# Substitutions in a minibinder against a GspE N-terminal domain

The target was the type II secretion system protein GspE N-terminal domain-containing protein from Cyanophyceae.

Target sequence: MQLGQILLQKKWISSEQLEEVIQLQISQKNRLGELLLQKGLIVNNQLEAALKEQYWRKNGFWVID

Starting binder: MESIERRKEMFRFFAKALIKGDRSMFYLFEDAVRENIKKGGVRKMRRFVERIRKEIEGKDFKHKKEVEEFFEKLMKLLEQ

Co-folded model of the target and the binder:
Amino acid sequence: MQLGQILLQKKWISSEQLEEVIQLQISQKNRLGELLLQKGLIVNNQLEAALKEQYWRKNGFWVID
Amino acid sequence: MESIERRKEMFRFFAKALIKGDRSMFYLFEDAVRENIKKGGVRKMRRFVERIRKEIEGKDFKHKKEVEEFFEKLMKLLEQ
Repeated sequence: MQLGQILLQKKWISSEQLEEVIQLQISQKNRLGELLLQKGLIVNNQLEAALKEQYWRKNGFWVID
Repeated sequence: MESIERRKEMFRFFAKALIKGDRSMFYLFEDAVRENIKKGGVRKMRRFVERIRKEIEGKDFKHKKEVEEFFEKLMKLLEQ
């Protein structure tokens, strides 16, 4: 699950806000999280949480089996 | 064995986040609990939550009452 999808799922950003930042990312070589912080759409704690969830989903930690 | 080590990493992260009182991480932990309940992992998730609760129970931090209320919420979800 990508970072943007996690943030949408948590309702911390809107799809409109995400699309705006993706357009900025095309012209700037910044990571999505950096742009979201710069635009004031999320705060550091929200970004850290979303990145941890992404890491754990990617590494099979999110569902305990 | 690899899954045990990965769970220890997740365990330590949530324990630390709860002690700090990080509200974004409370949401993260609750979301993980709810997804595991949906996927039939109730018993394993209950043990995981209970172990974290025991780990931080003896520690001194500002948000103890809020964290305890959060654990009560999680335990209710894990009962059914």

All structures and outcomes here were computed, and none was checked by experiment.

## L28M

L28M, in the binder's second helix, left predicted affinity essentially unchanged. Neither the starting design nor this mutant could be placed reliably on the target, so there were no contacts to compare. The starting sequence remained the working design.

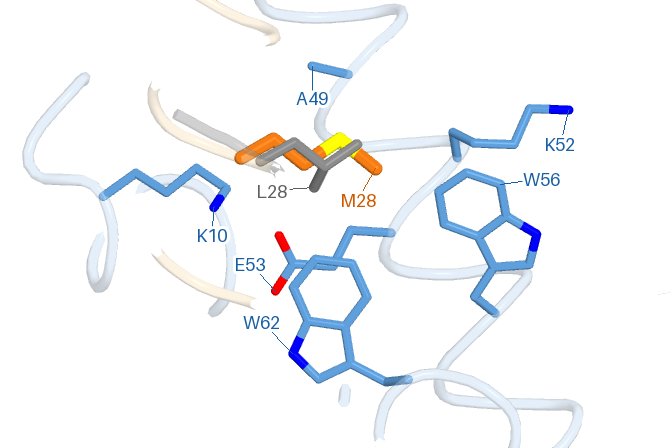
L28M near target K10, A49, K52, E53, W56 and W62, with the old side chain gray, the new one orange and target residues blue. Throughout, dashed lines are the polar contacts of just the one model drawn; the text goes by what most predictions agree on, which may be fewer bonds.

## N36A

Predicted binding was weaker with N36A. The substitution removed an amide from helix 2, but with the binding mode still uncertain, no particular contact could be blamed.

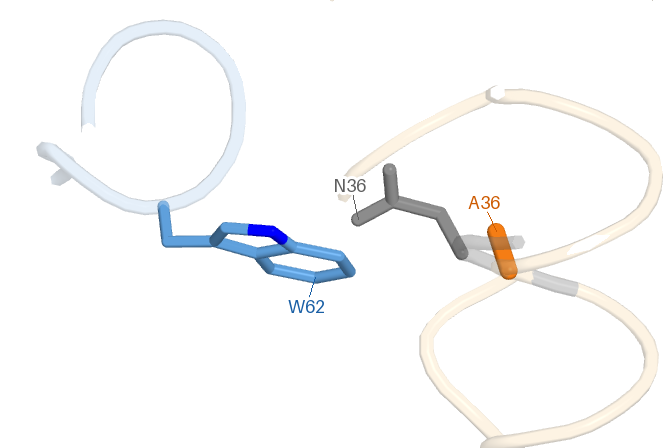
Overlay of N36A beside target W62.

## M10R

M10R was predicted to be damaging. It put a charge in place of a hydrophobic side chain in helix 1, though neither version docked convincingly enough to show why that mattered.

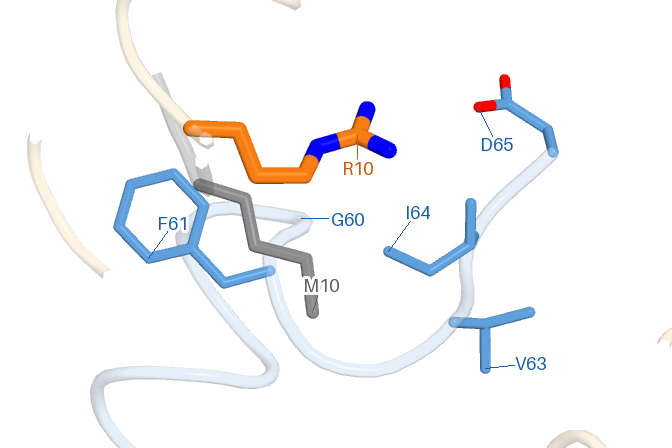
Overlay of M10R near target F61, V63, I64 and D65.

## K39Q

K39Q was predicted to be tolerated. The mutant did settle onto the target, with its helix 2 glutamine against target V63, but this brought no clear advantage and the lysine stayed.

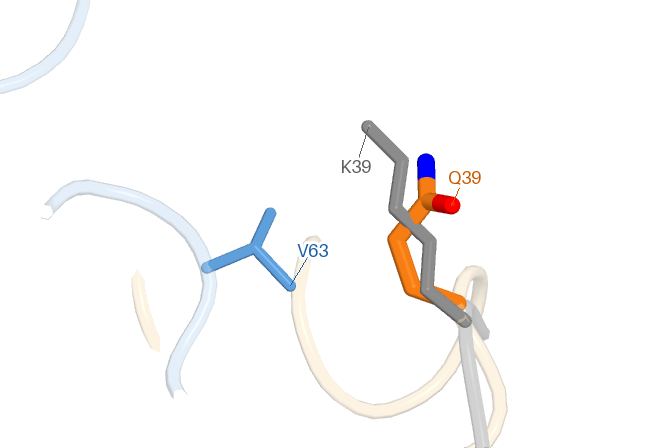
K39Q beside target V63.

## E35L

With E35L, predicted affinity decreased. Helix 2 lost a carboxylate and gained a hydrophobic group, and the complex remained too poorly defined to explain the result.

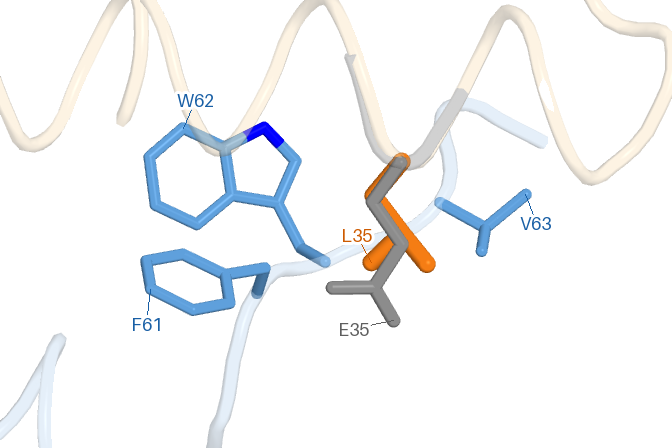
Overlay of E35L near target F61, W62 and V63.

## A32L

The modelled interaction became much stronger with A32L. The binder now took a well-defined position, with the new leucine in helix 2 resting against target W62. The longer side chain probably reached an indole surface that alanine's methyl could not cover. This mutant became the working design.

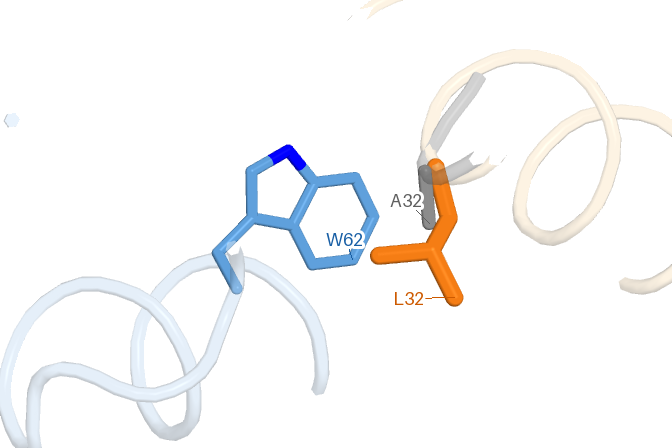
A32L beside target W62.

## L32T

L32T sharply decreased predicted affinity. The leucine's contact with target W62 went, along with any reliable placement of the binder. Threonine is short and branches close to the backbone, so it may have fallen short of the ring, as alanine seemed to.

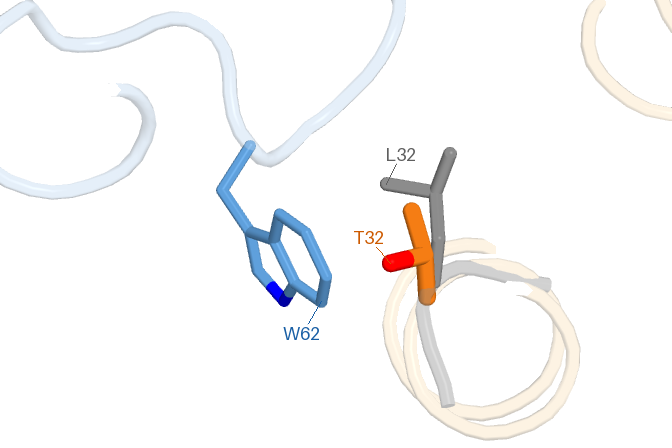
Overlay of L32T beside target W62.

## L32N

Predicted binding held steady with L32N. Asparagine still lay against target W62 and added a hydrogen bond to its backbone. Leucine and asparagine have similar shapes, both branching one carbon further out than threonine, which suggested that reach and shape mattered more than hydrophobicity alone. The working design kept leucine.

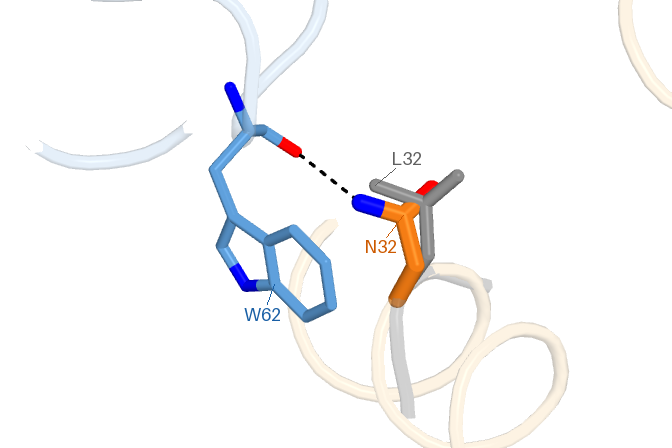
L32N beside target W62.

## D22N

D22N was predicted to be severely damaging. The aspartate, in the binder loop before helix 2, had touched target N45 and sat close to the like charge of target E48. Neutralizing it might have relieved repulsion, yet the mutant no longer docked reliably. The contacts did not account for this.

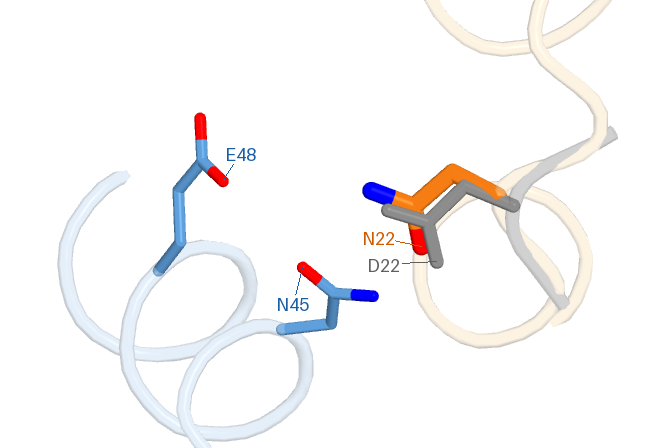
Overlay of D22N near target N45 and E48.

## Y27D

Y27D increased predicted affinity. Both the old tyrosine and the new aspartate lay against target W12, so this helix 2 position did not need an aromatic ring to make contact. A small polar group may have fitted better, although the contacts gave no clear reason. Y27D joined A32L in the working design.

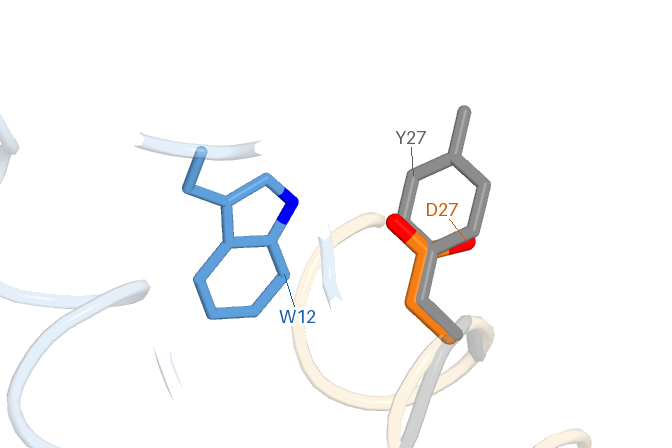
Y27D beside target W12.

## D31E

Predicted binding was far weaker with D31E. In helix 2, the aspartate had formed a salt bridge with target K10 while lying near target E53. Glutamate kept the charge, but the defined binding mode was lost. Its extra methylene may have misplaced the carboxylate between an attractive neighbor and a repulsive one.

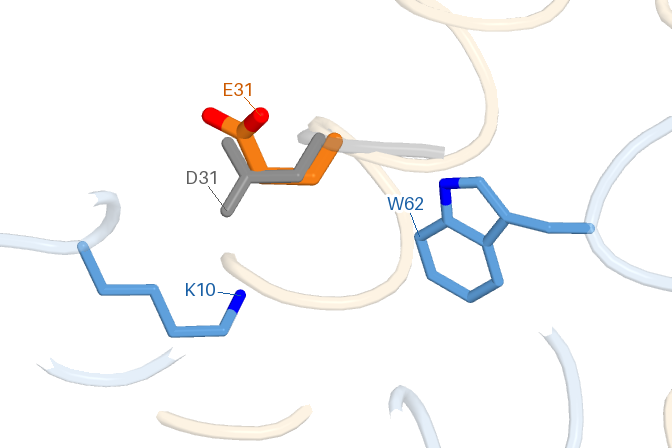
D31E near target K10 and W62.

## E35D

E35D weakened the modelled interaction. Like glutamate, aspartate formed a salt bridge with target R57, hydrogen-bonded to target W62 and lay against it. Elsewhere, however, binder D27 lost contact with target W12. Perhaps the shorter side chain held its partners only by shifting helix 2.

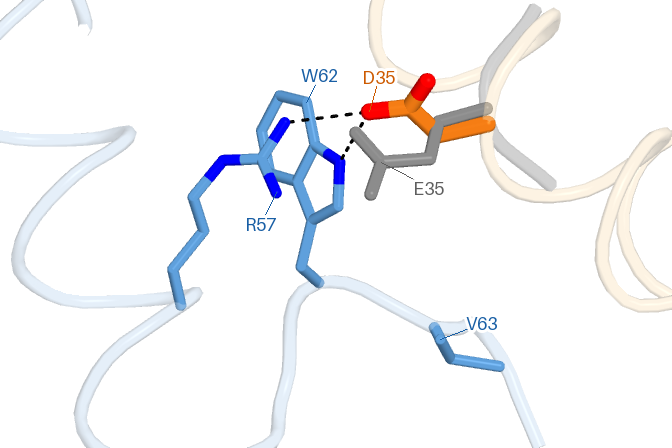
E35D near target R57, W62 and V63.

## M10L

M10L caused a large decrease in predicted affinity. Methionine had rested against target W56; leucine touched both W56 and target F61, and binder E9 also reached F61. Meanwhile, binder D22 lost a hydrogen bond to target N45. The branched side chain may have seated the binder less well than flexible methionine, despite the added contacts.

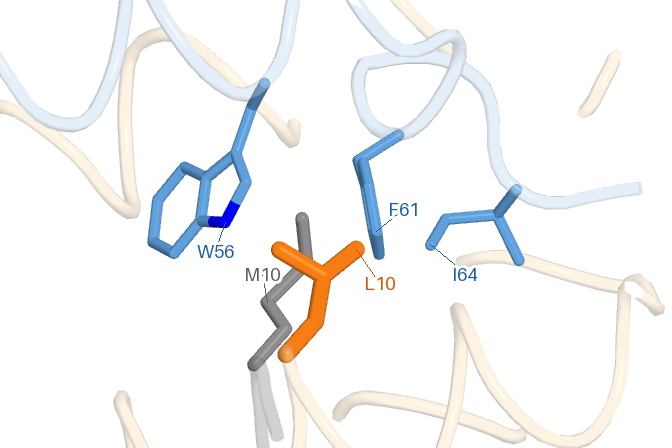
M10L near target W56, F61 and I64.

## K39A

K39A made no appreciable difference to predicted binding. Alanine touched target V63 just as lysine had. Together with the earlier glutamine mutant, this suggested that neither length nor charge mattered much here. Lysine was retained.

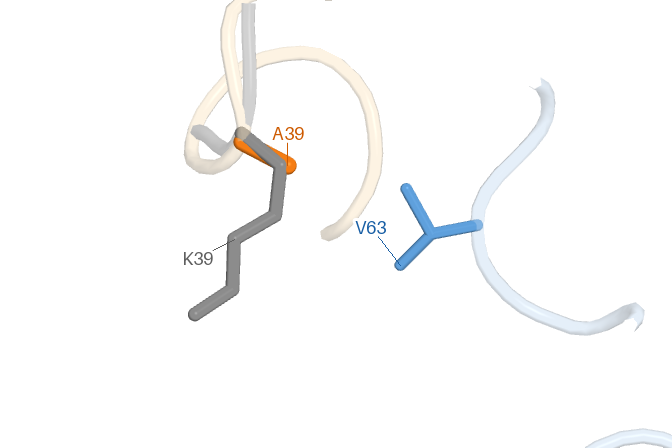
K39A beside target V63.

## N36K

The modelled interaction was much weaker with N36K. Asparagine had hydrogen-bonded to the backbone of target W62 and I64 while nestling against target V63 and I64; with lysine, the binder had no dependable position. A compact amide can both donate and accept hydrogen bonds along an exposed backbone. Neither lysine nor alanine can, which plausibly explained both losses.

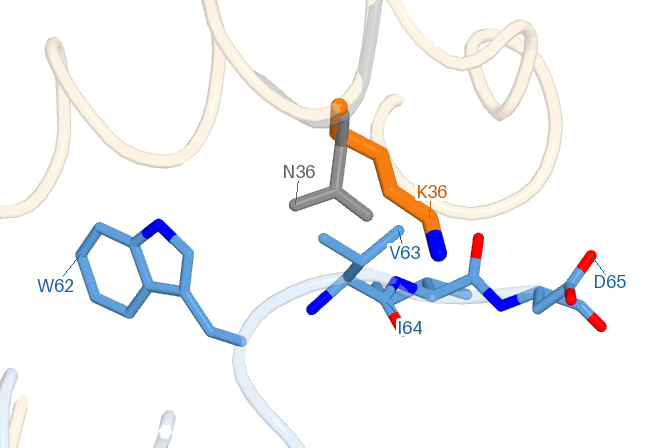
Overlay of N36K near target W62, V63, I64 and D65.

## L28V

L28V was predicted to be highly advantageous. Leucine had contacted target A49, K52, E53, W56 and W62, whereas valine kept A49 and the tryptophans and cleared the charged residues. Binder M25 now reached target W56, and new hydrogen bonds linked binder R7 to the target V63 backbone and binder D27 to target W12. Binder D22 and S24 drew away from target N45.

The smaller side chain probably let the helices settle better against the hydrophobic patch, which the long methionine tried earlier would not have allowed. L28V entered the working design.

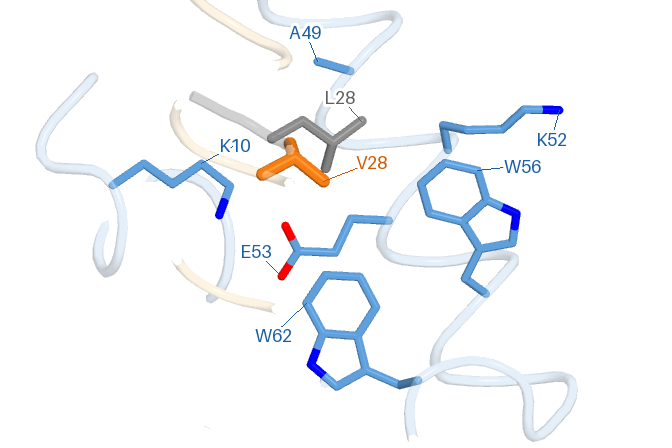
L28V near target K10, A49, K52, E53, W56 and W62.

## D22L

With D22L, predicted affinity fell steeply. Both side chains only grazed target N45, so the direct contact explained little. Binder K44 gained a salt bridge to target D65, but binder R7 lost its hold on target V63 and I64, and binder D27 lost its hydrogen bond to target W12. Since asparagine had also fared badly, the carboxylate may have supported the binder's own loop and the start of helix 2. Aspartate stayed.

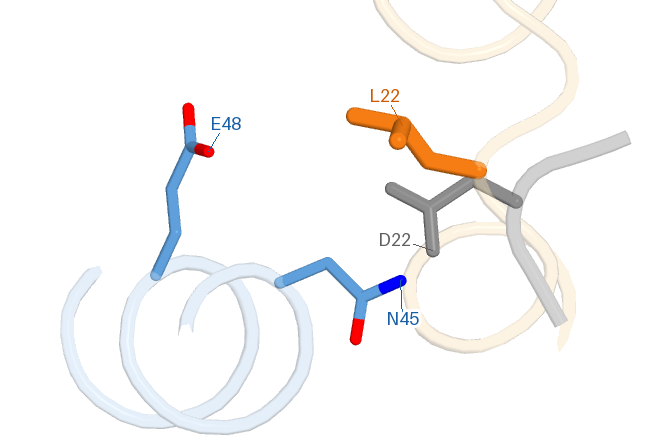
D22L near target N45 and E48.

## What the target wants from a binder

The best design carried Y27D+L28V+A32L, with a well-defined modelled interface and far stronger predicted binding than the start.

Final binder: MESIERRKEMFRFFAKALIKGDRSMFDVFEDLVRENIKKGGVRKMRRFVERIRKEIEGKDFKHKKEVEEFFEKLMKLLEQ

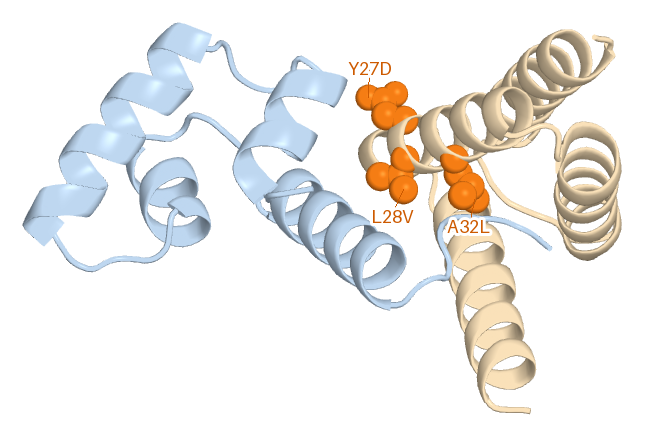
The final complex, with the target pale blue, the binder pale orange and the substituted side chains as orange spheres.

The predictions favored well-fitted side chains around target W56 and W62: a small hydrophobic valine at binder position 28, leucine or the similarly shaped asparagine at 32, and methionine at 10. Binder F13, F14 and M25 also covered target W56, and binder M45 and F48 met target I64, although none of these was varied.

Around that core, the predictions favored polar groups of particular lengths. Binder D31 paired with target K10, binder E35 with target R57 and W62, and binder D27 with target W12. Binder N36 and the unvaried R7 hydrogen-bonded to the target backbone from W62 to I64. The binder's loop favored aspartate at 22 despite little direct contact, while position 39 was permissive.

The predictions argued against extra bulk at binder position 28, alanine or threonine at 32, and replacing M10, D22 or N36. Even swapping aspartate and glutamate at 31 or 35 weakened predicted binding, so keeping the charge was not enough without the fit.